Designing a minibinder against a surface antigen domain-containing protein

Our target is a surface antigen domain-containing protein, possibly just one domain of it. The site spans helices, strands and loops, with greasy side chains set among polar ones.

The target sequence: MSFEKPKNALLTRCVRAMSPLLLLTGMTAAQASNLNFLNDTPMSYIKKPDMDSIKVALTDVLNTKKDGETTQWTNKGTGNSVKIDAAMTPESTSHEGSKTCRNVAVVLSAKGQSMNLHPRFCGTGKTDWALQKR

We start from this 66-residue helical minibinder: MTFDEAFEELKRNYKNMTFKEAGDFMFQVYLEINWDLPVRGGSEEEFEEAKRGLKELVRKYKELVQ

Co-folded model of the target and the binder:
């Protein structure tokens, strides 16, 4: 059985079971496999010690790294057998009165899958970086 | 943003998002919630509760798009 060159729809409106002109399956629906990557992202493997380590590293990046400067992080030493990596790059920095705001690109990877995050932080010193809610 | 608010956002925008973009969005919401938990002072239970919230958000998203 072969797919037709259909379409890419969740909708399947085959009103007849037997059709001499239509190969099954229509309509292309999103297959369950299209969502499988959500089962195997870094969010599936990250544990509290990994997250604690990332927060420390990201705070150091916010305090010490220039826009465009990439810092590599890995979860070596956190006790997790799954390797997790992050690349953290400040993208922009603005000064809003006494407050400094920075956007940071974070590419988090595990098991061959990656996530691309763009958190924005604002703070007045080295210890009060607050992640801005979207 | 709460996980409930994140799901409302997904309902409004899912047709204009790839699955990867939605995954990145959901994890960024989780990062927002987790950032407020204290480093080394937060409980394992607080971490696991946030992770359960994320898992539920992913489940609801999958249902929305299927």
């Amino acid at each position: 059985m072969s797919f037709e060159k259909p379409k890419n729809a969740l909708l399947t409106r085959c009103v007849r079971a037997m059709s001499p002109l239509l190969l099954l399956t229509g309509m292309t629906a999103a297959q369950a496999s299209n969502l499988n990557f959500l089962n195997d992202t870094p969010m599936s493997y990250i544990k509290k010690p990994d997250m604690d380590s990332i927060k420390v590293a990201l705070t150091d990046v916010l305090n010490t790294k220039k826009d465009g400067e990439t810092t590599q992080w890995t979860n070596k030493g956190t006790g997790n057998s799954v390797k997790i990596d992050a690349a953290m790059t400040p993208e922009s920095t603005s000064h809003e009165g006494s407050k400094t705001c920075r956007n940071v690109a974070v590419v988090l990877s595990a098991k061959g899958q990656s996530m691309n995050l763009h958190p924005r932080f604002c703070g007045t010193g080295k210890t009060d970086w607050a992640l801005q809610k979207r | 943003m709460t996980f409930d608010e994140a799901f409302e956002e997904l309902k409004r925008n899912y047709k204009n998002m790839t699955f990867k973009e939605a995954g990145d969005f959901m994890f960024q919401v989780y990062l927002e919630i987790n950032w407020d938990l204290p480093v080394r002072g937060g409980s394992e239970e607080e971490f696991e509760e946030a992770k359960r919230g994320l898992k539920e958000l992913v489940r609801k998203y999958k249902e929305l798009v299927q």

None of these binders has been made or tested, so every structure and binding effect is a prediction. Each candidate is built on the best design so far and compared with it. Substitutions always refer to the binder.

1. We begin with L31W and F47I. Binder Leu31, in the second helix, rests against target Pro119 and Leu131; Phe47, in the third, meets target Lys47, Lys48 and Met51. Predicted binding is weaker. The tryptophan turns toward Ile54, Leu58 and Leu117, while the isoleucine keeps only Lys48. Either the added bulk or the lost ring could be responsible.

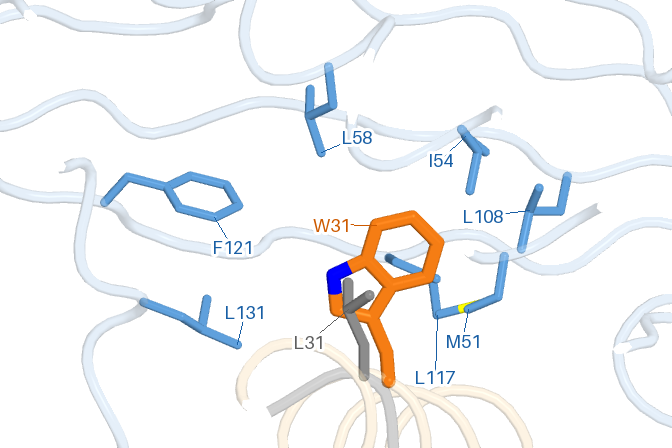
L31W near target Ile54, Leu58 and Leu117, with the old side chain gray, the new one orange and target residues blue. In every panel, a dashed line is a polar contact in that particular model; some don't hold up in repeat predictions, and the text doesn't count them.

2. Next come M1V, F27W and Q28L. Binder Met1 touches target Arg134, Phe27 lies among Met43, Leu108, Met115 and Leu117, and Gln28 hydrogen-bonds to the His118 backbone. This candidate gives weaker predicted binding. Valine leaves Arg134, tryptophan trades Leu108 for Thr41, and leucine's side chain cannot hydrogen-bond, each a plausible cost.

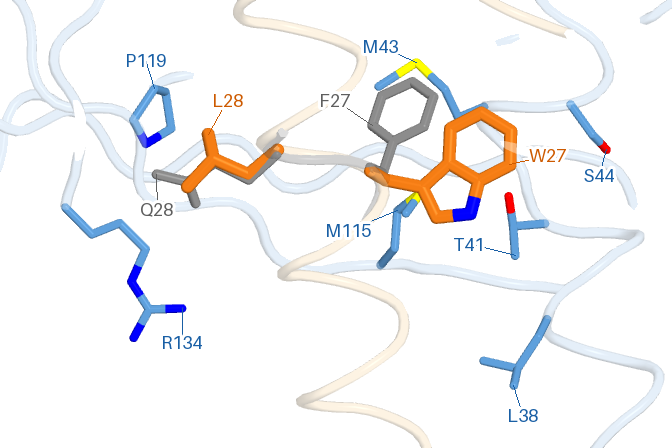
F27W and Q28L with target Thr41, Met43, Met115, Pro119 and Arg134.

3. Now take L31F and Y61I. Binder Leu31 contacts target Pro119 and Leu131, and Tyr61, in the third helix, leans on Leu38. Predicted binding is stronger, and we carry both forward. Phe31 keeps the leucine's partners and adds Met51, Leu58 and Leu117, while Ile61 has no lasting contact. Fuller coverage of this greasy patch probably helps, though neither substitution is tried alone.

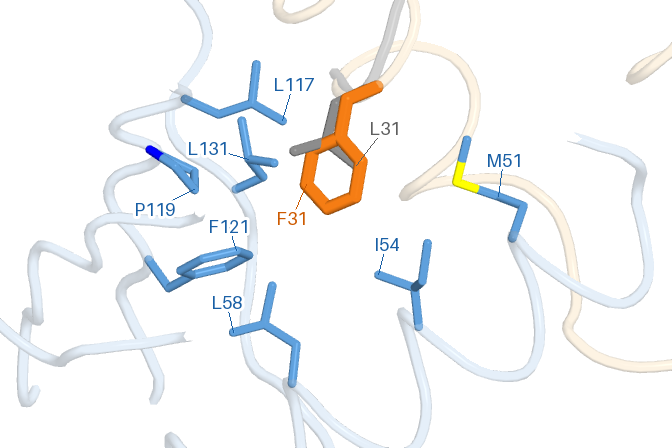
L31F among target Met51, Leu58, Leu117, Pro119 and Leu131.

4. This candidate combines G23A, V39R and I61Y. Binder Gly23 grazes target Leu38, Met43 and Met115, Val39 sits against Asp52 and Lys55, and Ile61 has no regular partner. The model predicts weaker binding. Ala23 meets Phe37 and Tyr61 brushes Leu35, but Arg39 finds no stable contact. Binder backbone hydrogen bonds to Lys55 also vanish, suggesting that the end of the second helix has loosened its hold.

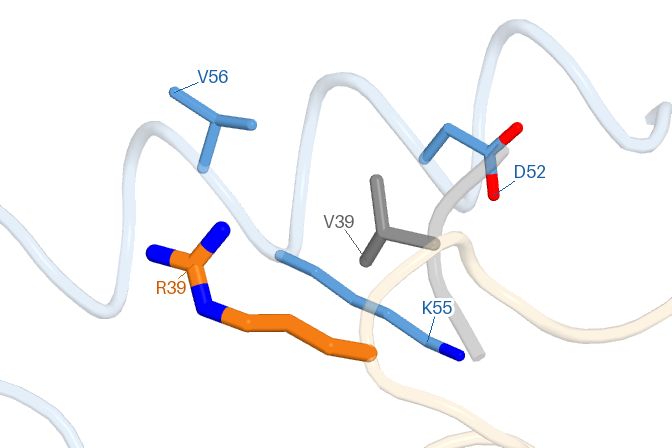
V39R beside target Asp52, Lys55 and Val56.

5. Here G23A is paired with P38W. Binder Gly23 only skims the target, and the backbone of Pro38 hydrogen-bonds to target Lys48. Binding is predicted to be weaker. The binder shifts position, with Ala23 against Phe37 and Trp38 against Met51. Binder Asp24 loses its hold on Met115 and Asn116, which may outweigh the new contacts.

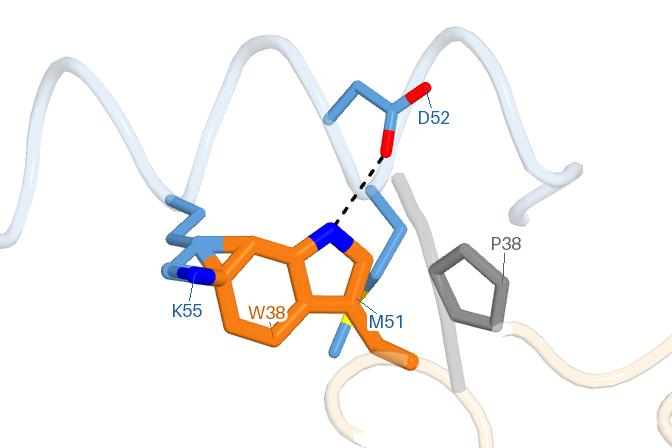
P38W near target Met51, Asp52 and Lys55, with the old binder laid onto the new pose.

6. Consider N34D and K51E. Binder Asn34 touches target Met51 and hydrogen-bonds through its backbone to Lys55; binder Lys51 bonds to the Ile46 backbone. The result is weaker predicted binding. Asp34 gains a salt bridge with Lys55, but Glu51 cannot donate the bond that lysine did. That loss, along with neighboring backbone bonds to Lys55, may exceed the gain.

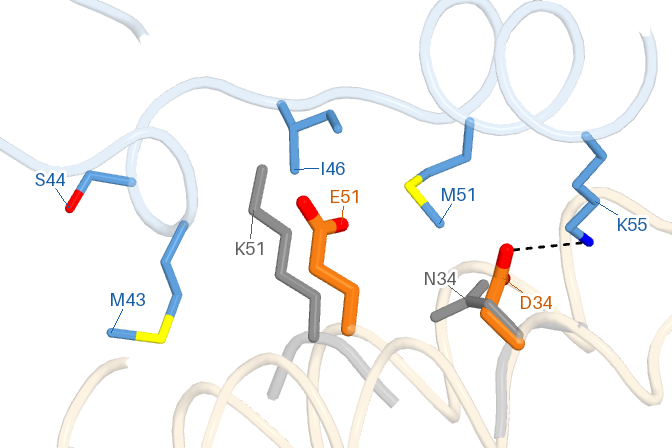
N34D and K51E with target Ile46, Met51 and Lys55.

7. We turn to E32R, F47Y and L54F. Binder Glu32 lies against target Leu131 and Lys133, Phe47 against Lys47, Lys48 and Met51, and Leu54 against Met43. Predicted binding is much weaker. Arg32 and Tyr47 gain hydrogen bonds to the target backbone, and Phe54 keeps Met43, but binder Asp36 loses its salt bridge with Lys133. Arginine may repel that lysine, though the contacts hardly explain so large a drop.

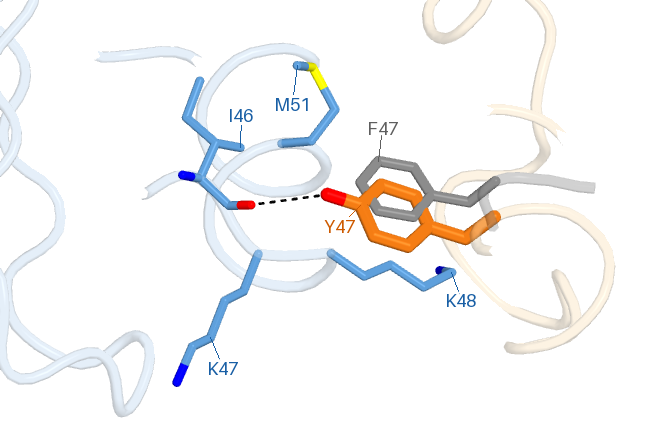
F47Y near target Ile46, Lys47, Lys48 and Met51.

8. Now G23A, N34D and P38W come together. Binder Gly23 has only glancing contacts, Asn34 meets target Met51 and Lys55, and Pro38 bonds to Lys48. Stronger binding is predicted, so all three stay. Ala23 remains lightly engaged, Asp34 forms its salt bridge with Lys55, and Trp38 now lies on Lys55 and Val56. Only N34D separates this from candidate 5, so the aspartate helps in this setting, perhaps by holding the helix where the tryptophan fits.

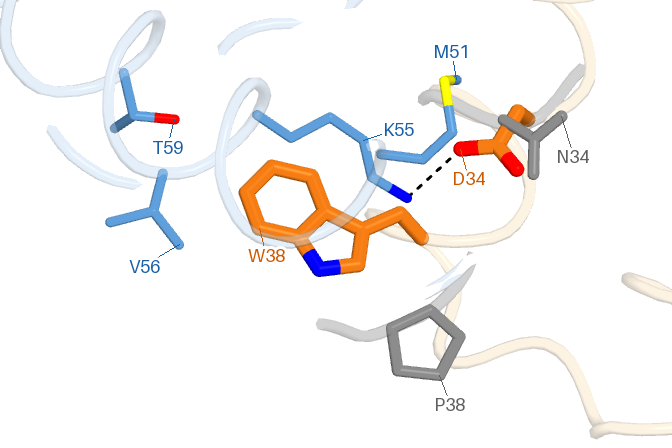
P38W and N34D with target Met51, Lys55, Val56 and Thr59.

9. The substitutions here are Q28Y, F31Y and F47L. Binder Gln28 bonds to the target's His118 backbone, Phe31 sits among Met51, Leu58, Leu117, Pro119 and Phe121, and Phe47 touches Lys48. Predicted binding becomes far weaker. The binder cannot be placed reliably, so we have no new contacts to read. Burying a hydroxyl at position 31 is one possible cause.

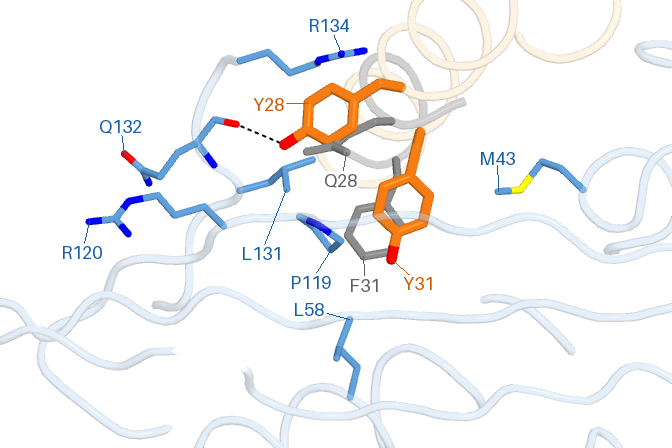
F31Y and Q28Y with target Leu58, Pro119, Leu131 and Arg134.

10. Next are A22K, F27E and E32Y. Binder Ala22 has no consistent partner, Phe27 nestles among target Met43, Ile46, Leu108, Met115 and Leu117, and Glu32 touches Leu131. The prediction is for much weaker binding, with no trustworthy arrangement of the complex. A charge in Phe27's hydrophobic pocket is the likeliest problem, although it is not isolated.

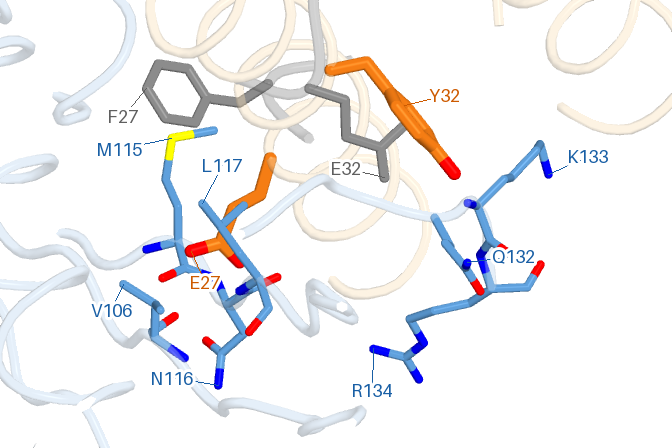
F27E and E32Y near target Met115, Leu117 and Lys133, with the variant laid onto the earlier design's pose.

11. We move to M17F, F19G and D36E. Binder Met17, in a loop, makes no lasting contact; Phe19 covers target Gln31, Asn34, Leu35 and Phe37; Asp36 brushes Leu131. Predicted binding comes out weaker. Neither Phe17 nor Glu36 engages the target, and Gly19 only skims Asn34 and Phe37. Removing the ring probably costs hydrophobic contact, and glycine may also destabilize the helix.

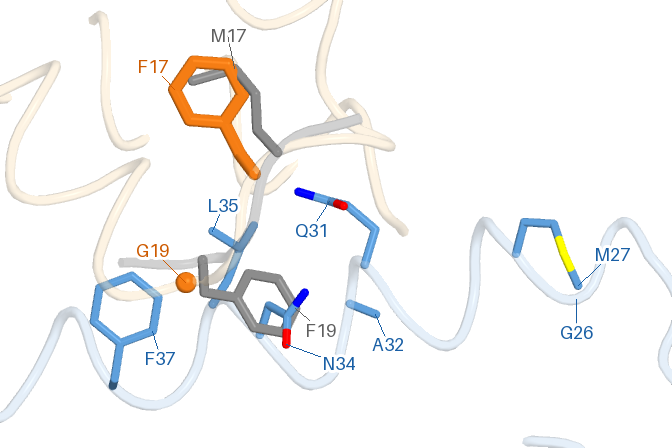
F19G and M17F near target Gln31, Asn34, Leu35 and Phe37.

12. This pair is Y14M and W35R. Binder Tyr14 is a loop residue without a steady partner. Trp35 contacts target Lys55, Leu58, Leu62, Phe121 and Leu131, and hydrogen-bonds to the Trp129 backbone. Far weaker binding is predicted, and the binder's placement becomes uncertain. We can suspect the arginine, which brings charge into a largely greasy pocket beside a lysine.

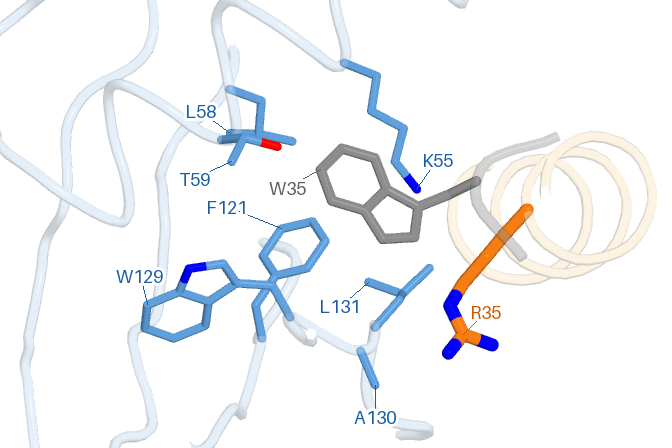
W35R with target Lys55, Leu58, Phe121, Trp129 and Leu131.

13. Now consider M1Q, F27L and V65Y. Binder Met1 grazes target Lys133, Phe27 occupies its hydrophobic pocket, and Val65 rests on Leu35. Predicted binding is weaker. Gln1 behaves much like methionine, Tyr65 only brushes Leu35, and Leu27 no longer reaches Ile46 or Leu108. Together with the tryptophan and glutamate variants, this suggests the pocket suits phenylalanine's size and chemistry.

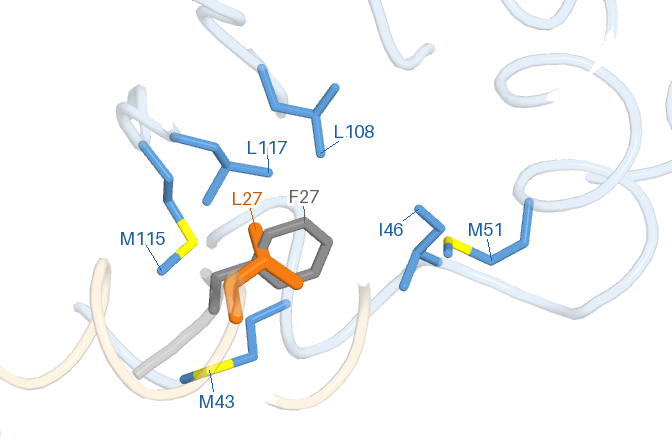
F27L among target Met43, Ile46, Leu108, Met115 and Leu117.

14. Here we have F31L, V39R and I61Y. Binder Phe31 spans the patch from target Met51 to Phe121, Val39 just reaches Trp129, and Ile61 has no regular contact. This time predicted binding is stronger, and the set is kept. Leu31 returns to Pro119 and Leu131, and Tyr61 to Leu38. Arg39, without a partner in candidate 4, now lies along Trp129 and Ala130 and hydrogen-bonds to the backbones of Asp128 and Trp129. The intervening changes, including Asp34, Trp38 and the return to Leu31, may bring that loop within reach.

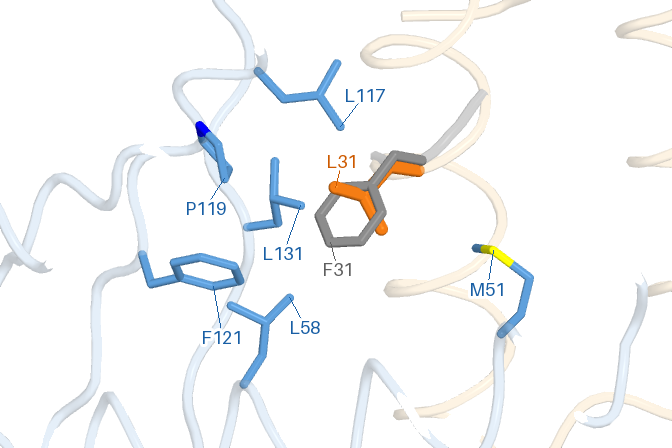
F31L near target Met51, Leu58, Pro119 and Leu131.

15. We try D24E and E44P. Binder Asp24 contacts target Met115 and Asn116, bonding to the latter's backbone, and Glu44 touches Lys48. Predicted binding is essentially unchanged, so neither is adopted. Glu24 keeps the aspartate's contacts and adds Leu117, while Pro44 leaves Lys48, and binder Lys20 and Gln28 lose hydrogen bonds. The gains and losses may simply cancel.

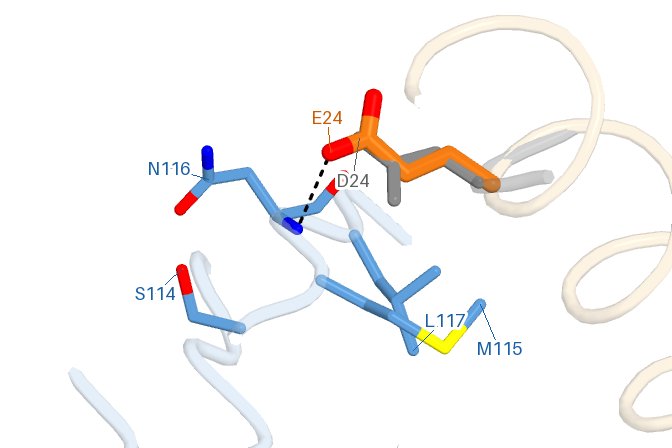
D24E beside target Met115, Asn116 and Leu117.

16. Take F19L, D24V and Y30L. Binder Phe19 covers target Asn34, Leu35 and Phe37, Asp24 bonds to the Asn116 backbone, and Tyr30 rests on Met51. Predicted binding turns out far weaker. Leu19 exchanges Leu35 for Leu38, Leu30 moves to Met43, and Val24 loses the backbone bond. Since glutamate kept that bond and was tolerated, its loss may matter, but two aromatic rings disappear as well.

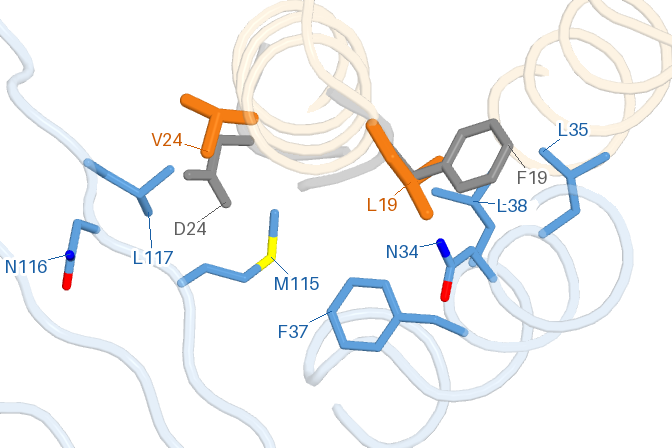
F19L and D24V with target Asn34, Leu35, Phe37, Met115 and Asn116.

The best design overall is candidate 14, which differs from the start by G23A, N34D, P38W and V39R. Its predicted binding is much stronger than the start's, and its interface is modelled with confidence.

The final sequence: MTFDEAFEELKRNYKNMTFKEAADFMFQVYLEIDWDLWRRGGSEEEFEEAKRGLKELVRKYKELVQ

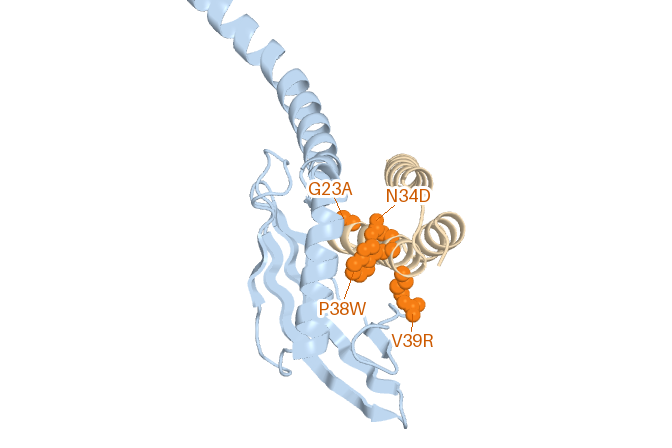
The final complex, with the target pale blue, the binder pale orange and side chains that differ from the start as orange spheres.

So what does this target want? The predictions favor a binder whose second helix supplies hydrophobic anchors: Phe27 among target Met43, Leu108, Met115 and Leu117, Trp35 against Leu58, Phe121 and Leu131, and Phe19 over Leu35 and Phe37. Leucine or phenylalanine can serve at position 31, depending on the surroundings. The third helix adds support, with binder Leu54 and Val58 on target Met43 and Tyr61 on Leu38.

Around that core, they favor an acidic side chain at binder position 24 and glutamine at 28, bonding to the target backbone at Asn116 and His118. They also favor Asp34 and Trp38 together around target Lys55, and, in that setting, Arg39 reaching the Asp128 and Trp129 backbone.

The predictions argue against charge at positions 27 and 35, resizing Phe27, shrinking Phe19, and tryptophan or tyrosine at 31. Those warnings are inferences from substitutions made in groups, and a side chain disfavored in one combination may be favored in another.